# A Nanobody Against Cytidine Deaminase, Mutation by Mutation

The target is a cytidine deaminase from Eubacteriales: MTPEELIAAARKAQNNSYSPYSQFKVGAALLTDGGNIYTGVNVENASFGLTVCAERVAIFNAISNGEKDFSAIAITGDHKGYTYPCGACLQVLAEFSPQIKILLTDENDNYQEYYLKDLLPQLFSLENQEVNI

The starting binder is a nanobody (VHH) of 120 residues: QVQLQESGGGLVQAGGSLRLSCAASGSTSNIFIMGWYRQAPGKQRELVAAIKDDLTARYANSVKGRFTISRDNAANTVYLQMNSLKPEDTAVYYCNVLQQLTRFLMRLYWGQGTQVTVSS

This is the structural model for those sequences.
């Protein structure tokens, strides 16, 4: 795993964020098993429910280009402190790579590594749903 | 496609120095980051140093003050000057390159590695 390159990729992409409403730029870099890195940025909408986070932009781009297996994603932000993915982004990542490693970064590119389950311990999945009365 | 050729590895006594080189060839436009990783037997591959196209460098704590990374952007070549070598620096050293292919796609390339052995 290459945290320095992945974080730098996310940080570079972050400059292309469309975030006029929150004024918080977020970048993401998604590493495939084949060595391709797909980047994404948050793309906001005046209707907030239509906003797409950086993580989802990255993975949707990768999937639409035929990628299947992802080993890591780095997430950067332009504010102080660590940038955390929301539950919706975690759920979307889990659909394609439930074992994915997530690199959370601060404003100085220090990072913490997590597996997705560490951030979303009760993952919504039909395979994990228990229906008992 | 980028091809990476490492050189400069070998056997050296503790306290000695080595200089590694890695030349990138092929389609080498827009190389953003060049770096060195190492892997000792039974251990995970770890970052040693990385340098961006603006020449900003980062180092692993274990090598700060002893190793210096540099790059020649015109030659697409990265160097690692390794001074005050210790037996724990013994590993296979791998060059890597991060290339910007499109606005949303980058590609990571790895060299084949060069052995560095530091004897006591």
């Amino acid at each position: 795993m290459t945290p320095e390159e992945l974080i730098a990729a996310a940080r570079k992409a972050q400059n292309n964020s469309y975030s006029p409403y929150s004024q918080f730029k977020v970048g993401a870099a998604l590493l495939t098993d084949g060595g391709n890195i797909y980047t994404g940025v948050n793309v906001e909408n005046a209707s907030f429910g239509l906003t797409v986070c950086a993580e989802r932009v990255a993975i949707f781009n990768a999937i639409s280009n035929g990628e299947k297996d992802f080993s890591a994603i780095a997430i950067t932000g332009d504010h102080k402190g660590y940038t955390y993915p929301c539950g919706a982004c975690l759920q979307v990542l889990a659909e394609f790579s439930p074992q994915i490693k997530i690199l959370l970064t601060d404003e100085n590119d220090n990072y913490q590594e997590y597996y997705l389950k560490d951030l979303l311990p009760q993952l919504f999945s039909l395979e994990n749903q228990e229906v008992n009365i | 496609q980028v091809q990476l050729q490492e050189s400069g590895g070998g056997l050296v006594q503790a306290g000695g120095s080595l200089r590694l080189s890695c030349a990138a060839s092929g389609s080498t436009s827009n190389i953003f980051i060049m770096g060195w990783y190492r892997q000792a037997p039974g251990k995970q591959r770890e970052l040693v140093a990385a340098i961006k196209d603006d020449l900003t460098a980062r180092y692993a704590n274990s090598v700060k003050g002893r190793f210096t990374i540099s790059r020649d952007n015109a030659a697409n070549t990265v160097y690692l000057q390794m001074n005050s070598l210790k037996p724990e620096d013994t590993a296979v050293y791998y060059c890597n390159v991060l290339q910007q292919l499109t606005r949303f796609l980058m590609r990571l390339y790895w060299g084949q590695g060069t052995q560095v052995t530091v004897s006591s």

Residues are numbered sequentially along each chain, not by an antibody scheme. All structures and outcomes are computed predictions that have not been tested by experiment.

The site combines the target's N-terminal helix, bearing E4, E5, A8, A9 and K12, with a strand running from G35 to T39. The binder's CDR3 pairs with that strand: F104, M106 and L108 make backbone hydrogen bonds to target T39, I37 and G35, respectively. Binder R58 forms a salt bridge with target E4, while binder I33, Y37, N96 and L98 surround target E5.

Each step modifies the parent sequence, meaning the best design so far, and is compared with it. All mutations are in the binder.

## Step 1: F32L+R58Y

The predicted consequence of F32L+R58Y for complex formation is a large loss. In the parent sequence, F32 of CDR1 rests against target A8 and K12, and R58 of CDR2 pairs with target E4. Leucine offers less surface, and tyrosine lacks the positive charge. The variant cannot be placed reliably on the target, so its contacts are unknown. Neither mutation is kept.

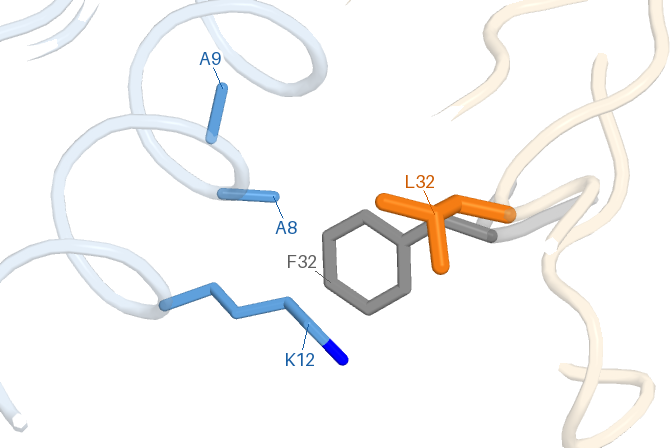
F32L near target A8, A9 and K12, with the old side chain in gray, the new one in orange and target residues in blue. Throughout, dashed lines are the polar contacts of just the one model drawn; some don't hold up in repeat predictions, and the text doesn't count them.

## Step 2: F32M+L105Y

It would seem that F32M+L105Y leaves predicted affinity much lower. Methionine replaces the ring beside target A8 and K12, and tyrosine adds bulk where L105 of CDR3 meets target N36 and Y38. No dependable complex emerges to show which matters more. The parent sequence stands.

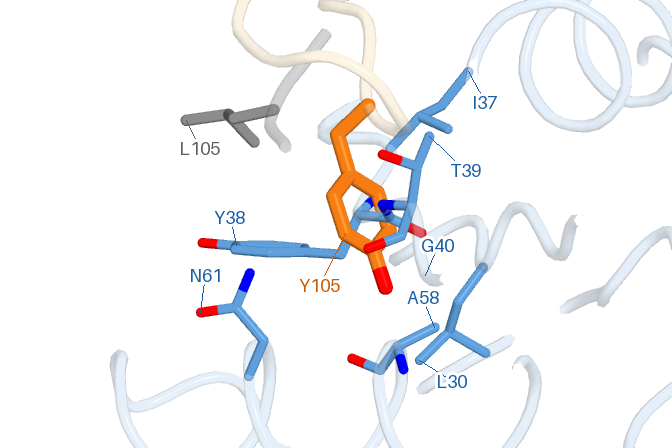
L105Y near target I37, Y38, T39 and N61, with the variant superimposed on the earlier design's pose.

## Step 3: R58I+L98A

For modelled binding, R58I+L98A is harmful. I58 still touches target E4 but cannot form the salt bridge. In CDR3, A98 falls short of target E5 and only grazes M1, and binder N96 loses its hydrogen bond to E5. New contacts from binder Y37, A50 and M106 apparently do not compensate, and the pair is dropped.

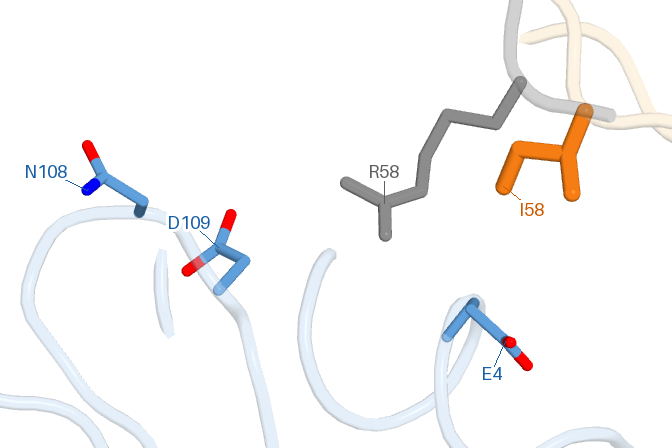
R58I beside target E4, N108 and D109.

## Step 4: F104M+M106F

F104M+M106F is predicted to be an improvement. Both CDR3 positions retain their backbone bonds to the strand. Where M106 lies against target A9, F106 reaches A9, K12, I37 and T39, plausibly filling the space between helix and strand. M104 adds contact with target N61 and a further hydrogen bond from its backbone to T39. The contributions cannot be separated, and both mutations enter the parent sequence.

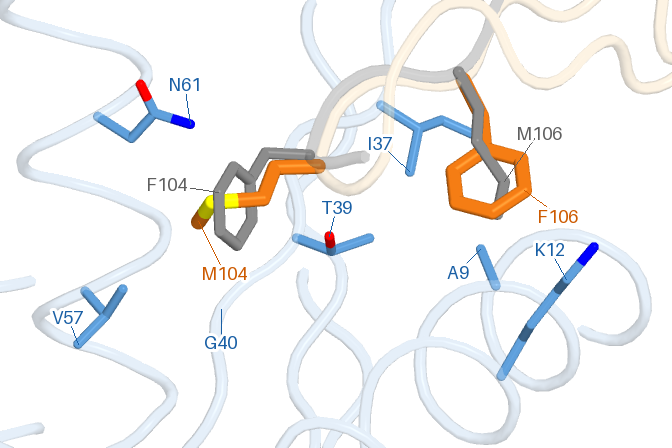
F104M+M106F among target A9, K12, I37, T39 and N61.

## Step 5: F32L+N96I+R103P

After F32L+N96I+R103P, the binder is expected to gain affinity over the parent sequence. In CDR3, I96 trades a hydrogen bond to target E5 for packing against T2 and E5, while P103, like the arginine before it, only brushes target N16 and T39. L32 keeps target A8 but releases K12.

Binder I33 and L108 gain contact with target A8 and I37, respectively, although binder Q100 and R107 each lose a hydrogen bond. Better nonpolar packing may outweigh those losses, and proline may stiffen the loop. All three are carried forward, including F32L, whose company in step 1 gave the opposite result.

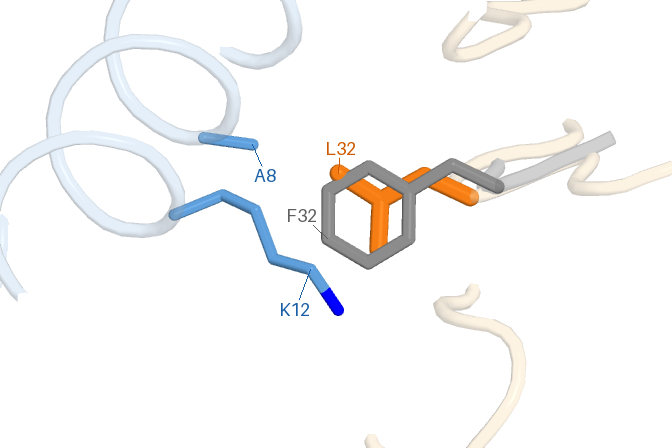
F32L beside target A8 and K12.

## Step 6: I33V+Q100E

The computed effect of I33V+Q100E on complex formation is a gain. Q100 of CDR3 merely leans on target K12, whereas E100 forms a salt bridge with it. The smaller V33 in CDR1 keeps target E5 and gives up A8, and binder M104 loses its extra hydrogen bond to target T39. Charge pairing is a plausible source of the gain, though it is not tested alone. Both mutations join the parent sequence.

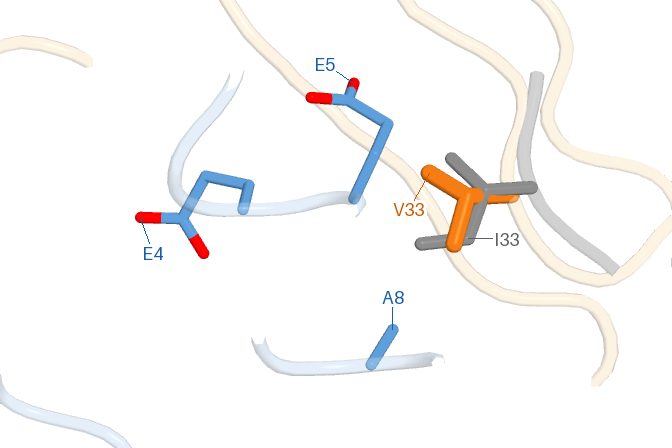
I33V near target E4, E5 and A8.

## Step 7: L98Y+E100Q+L105F

L98Y+E100Q+L105F appears to leave modelled affinity far lower. Glutamine removes the charge that pairs with target K12, and aromatic rings replace the leucines that meet target E5 and the strand residues N36 and Y38. Crowding may compound the lost salt bridge, but the variant's placement is too uncertain to tell. It is discarded.

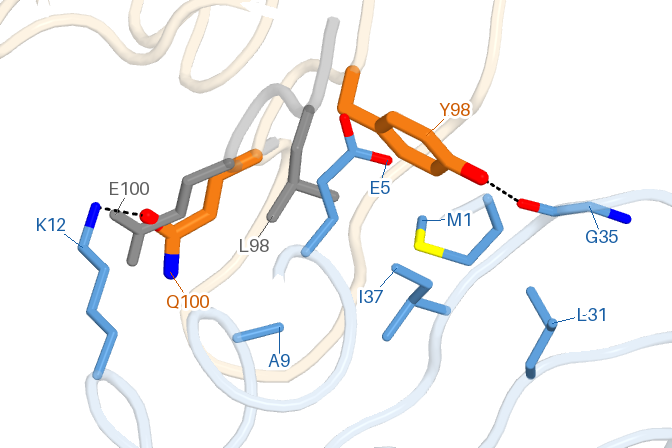
L98Y and E100Q near target E5, A9, K12 and I37.

## Step 8: R58K+F106L

For predicted binding, R58K+F106L is severely harmful, and no reliable complex results. In the parent sequence, R58 both pairs with target E4 and hydrogen-bonds to the backbone of target N108 and D109. Lysine preserves the charge but lacks the branched guanidinium group suited to such a network. Leucine may also fill the space between target helix and strand less fully than F106. Neither is retained.

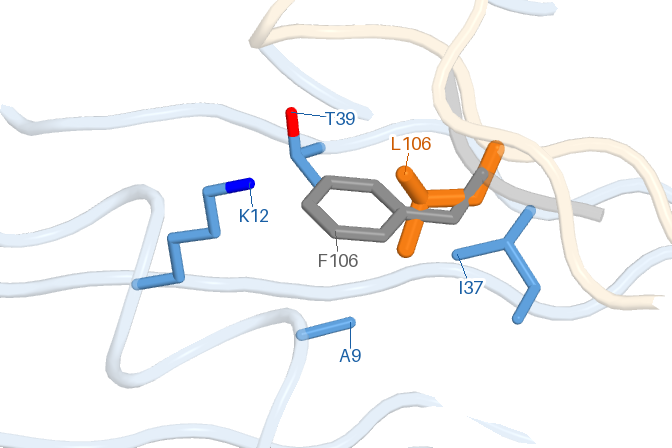
F106L among target A9, K12, I37 and T39.

## Step 9: L98F+L105Q+F106Y

L98F+L105Q+F106Y is computed to be a major setback. It puts a ring beside target E5, a polar amide where leucine meets target N36 and Y38, and a hydroxyl into the largely nonpolar space by target A9 and I37. Any of these could interfere, and there is no trustworthy bound structure to distinguish them. The parent sequence is unchanged.

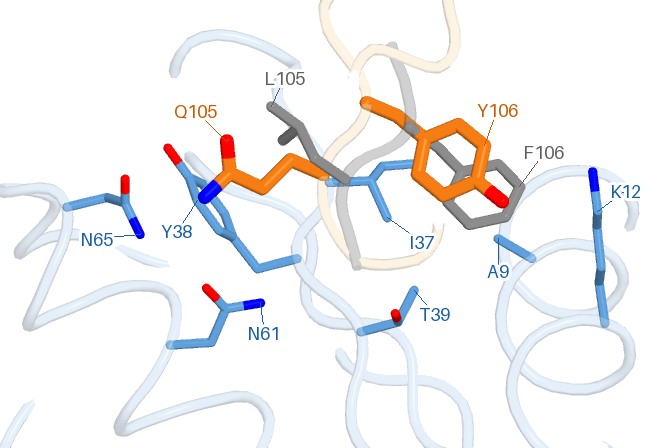
F106Y and L105Q near target A9, K12, I37, Y38 and T39.

## Step 10: I96V+L108P

After I96V+L108P, the binder is expected to lose affinity. V96 keeps target E5 but no longer reaches T2. In CDR3, P108 retains target I37 while losing T2, E5 and the backbone bond to G35, consistent with proline having no amide hydrogen to donate. Binder V33 and Y37 also shed contacts. Both mutations are set aside.

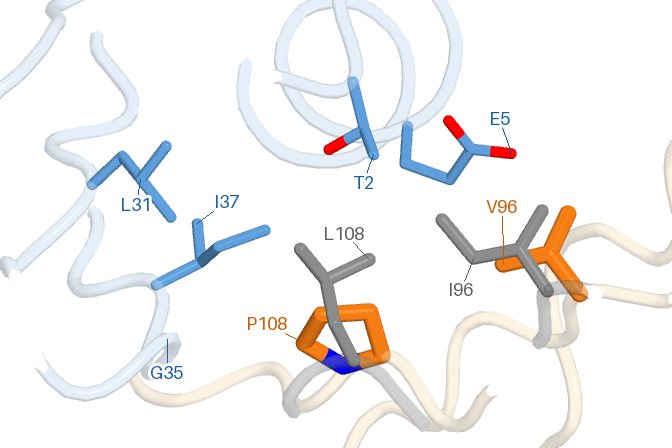
I96V+L108P near target T2, E5, G35 and I37.

## Step 11: L98I+L108G

For complex formation, the predicted result of L98I+L108G is a large loss. I98 touches target M1 and I37 as well as E5, but G108 gives up all of leucine's packing and the backbone bond to target G35. Farther away, binder R58 loses its bonds to target N108 and D109. The leucine side chain at 108 may help seat this end of CDR3. The variant is not kept.

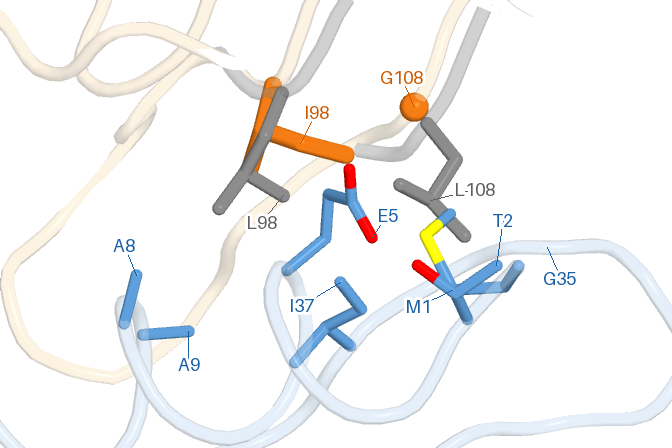
L98I+L108G near target M1, T2, E5, G35 and I37.

## Step 12: R58N+L108H

It would seem that R58N+L108H sharply lowers computed affinity. The short, neutral N58 scarcely reaches target E4. H108 preserves the backbone bond to target G35, hydrogen-bonds to E5 and touches M1, but forfeits leucine's packing against T2, E5 and I37. Binder Y37, I96 and W110 lose nearby contacts too, suggesting that a polar ring disturbs this cluster. The parent sequence remains.

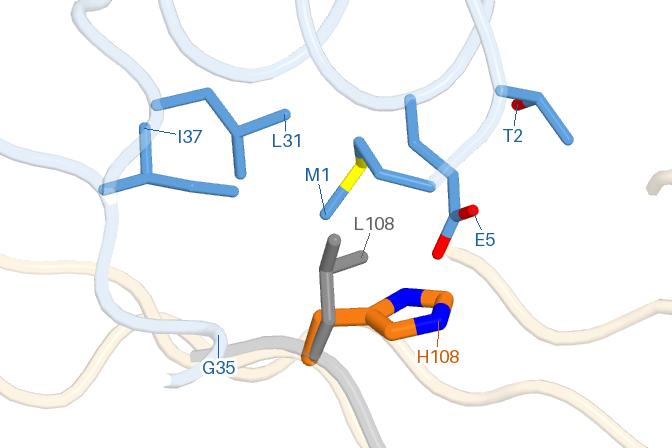
L108H near target M1, T2, E5, G35 and I37.

## Step 13: L98M+P103K

For modelled binding, L98M+P103K makes little difference. M98 extends beyond target E5 to A8, A9 and I37. K103 makes the same hydrogen bond to target T39 that P103 makes in the parent sequence, using its backbone. The wider contact brings no evident benefit, perhaps because both replacements are more flexible. The parent sequence is retained.

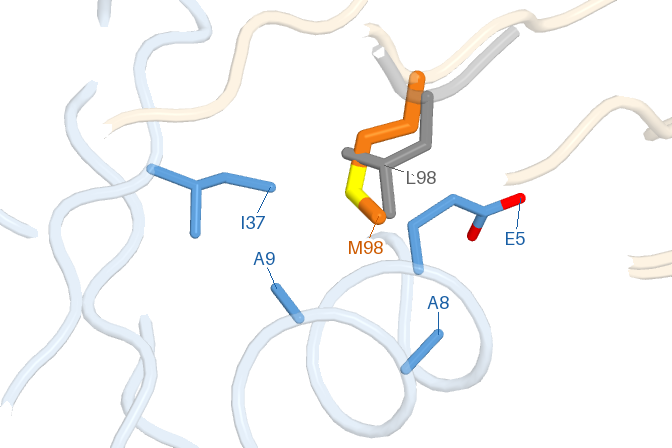
L98M among target E5, A8, A9 and I37.

## Step 14: R58N+M104F

R58N+M104F is a predicted setback. N58 hydrogen-bonds to target E4 but loses the salt bridge and the links to target N108 and D109. F104 keeps its backbone bonds to target T39 and N61, yet lacks methionine's packing against N61. Either loss could contribute, and neither mutation is adopted.

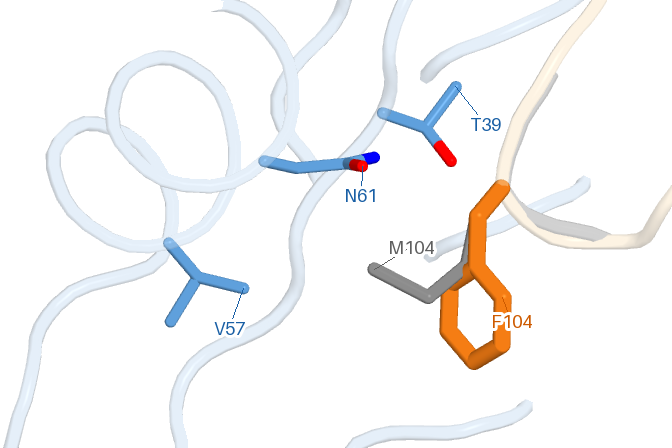
M104F beside target T39, V57 and N61.

## Step 15: L98I+R107K

After L98I+R107K, expected affinity falls below that of the parent sequence. I98 still meets target E5. In CDR3, K107 bonds to the backbone of target G34, replacing arginine's bond to N36. Binder L108 gains contact with target G35 but loses E5 and I37, so these conservative mutations may act by displacing a neighbour. Both are dropped.

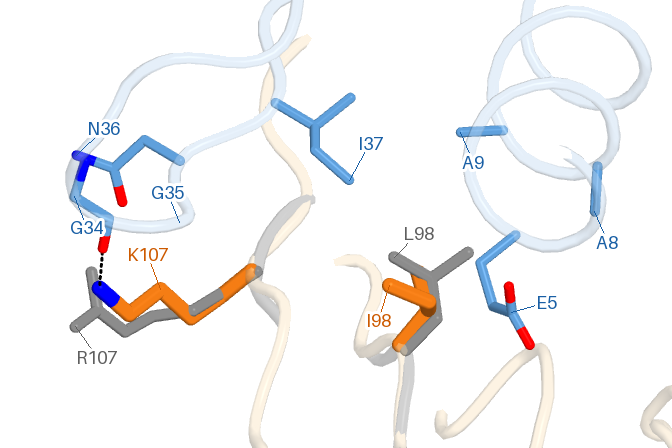
L98I+R107K near target E5, G34, G35, N36 and I37.

## Step 16: L32F+L98F

The modelled consequence of L32F+L98F is a large loss, with no dependable binding geometry. Rings replace the leucines that touch target A8 and E5. Because earlier parent sequences accommodate F32, and every variant with a ring at 98 fares badly, crowding at 98 is the likelier cause. The parent sequence stands.

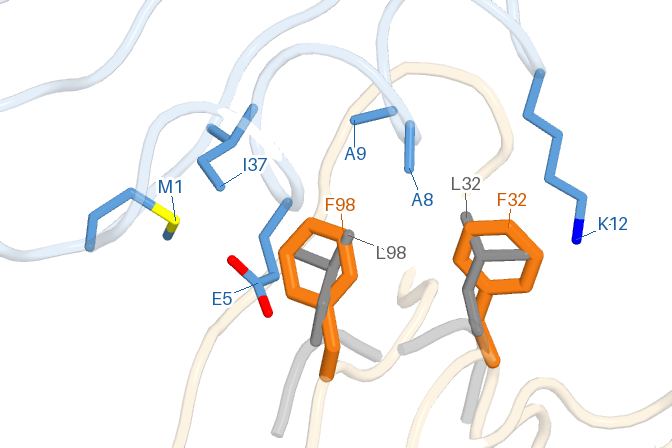
L32F+L98F near target E5, A8, A9, K12 and I37.

## The resulting design

The best design comes from step 6, carries F32L+I33V+N96I+Q100E+R103P+F104M+M106F, and is predicted to bind far better than the starting nanobody, with a confidently modelled interface.

Its sequence is: QVQLQESGGGLVQAGGSLRLSCAASGSTSNILVMGWYRQAPGKQRELVAAIKDDLTARYANSVKGRFTISRDNAANTVYLQMNSLKPEDTAVYYCIVLQELTPMLFRLYWGQGTQVTVSS

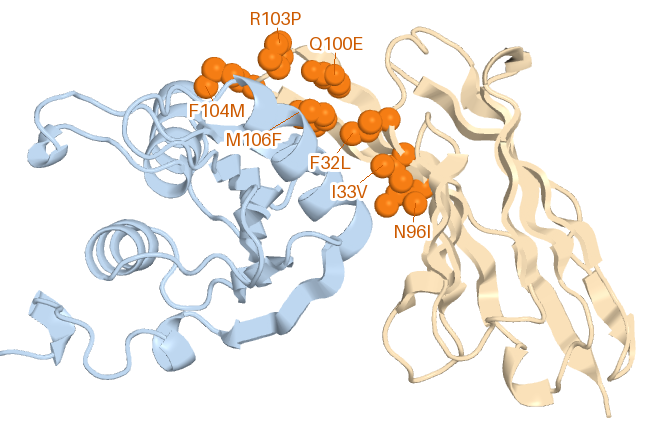
The whole complex, with the target in pale blue, the binder in pale orange and side chains that differ from the start as orange spheres.

## What this target wants from a binder

The predictions favor a CDR3 whose backbone at 104, 106 and 108 pairs with the target strand, supported by nonpolar side chains: methionine at 104 against target N61, phenylalanine at 106 between helix and strand, and leucine at 108 across target T2, E5 and I37. Along the target's N-terminal segment, they favor aliphatic binder residues at 32, 33, 96 and 98, with framework Y37 supplying a hydrogen bond to target E5. Complementary charges complete the interface, with binder R58 facing target E4 and binder E100 facing target K12.

The predictions argue against replacing binder R58, even with lysine, and against aromatic rings at 98, although methionine appears tolerable there. Proline, glycine or histidine at 108, leucine or tyrosine at 106, lysine at 107 and replacements of L105 also occur only in poorer designs. Since every step combines mutations, these preferences are inferences, best supported where several variants agree, as at binder positions 58, 98 and 108.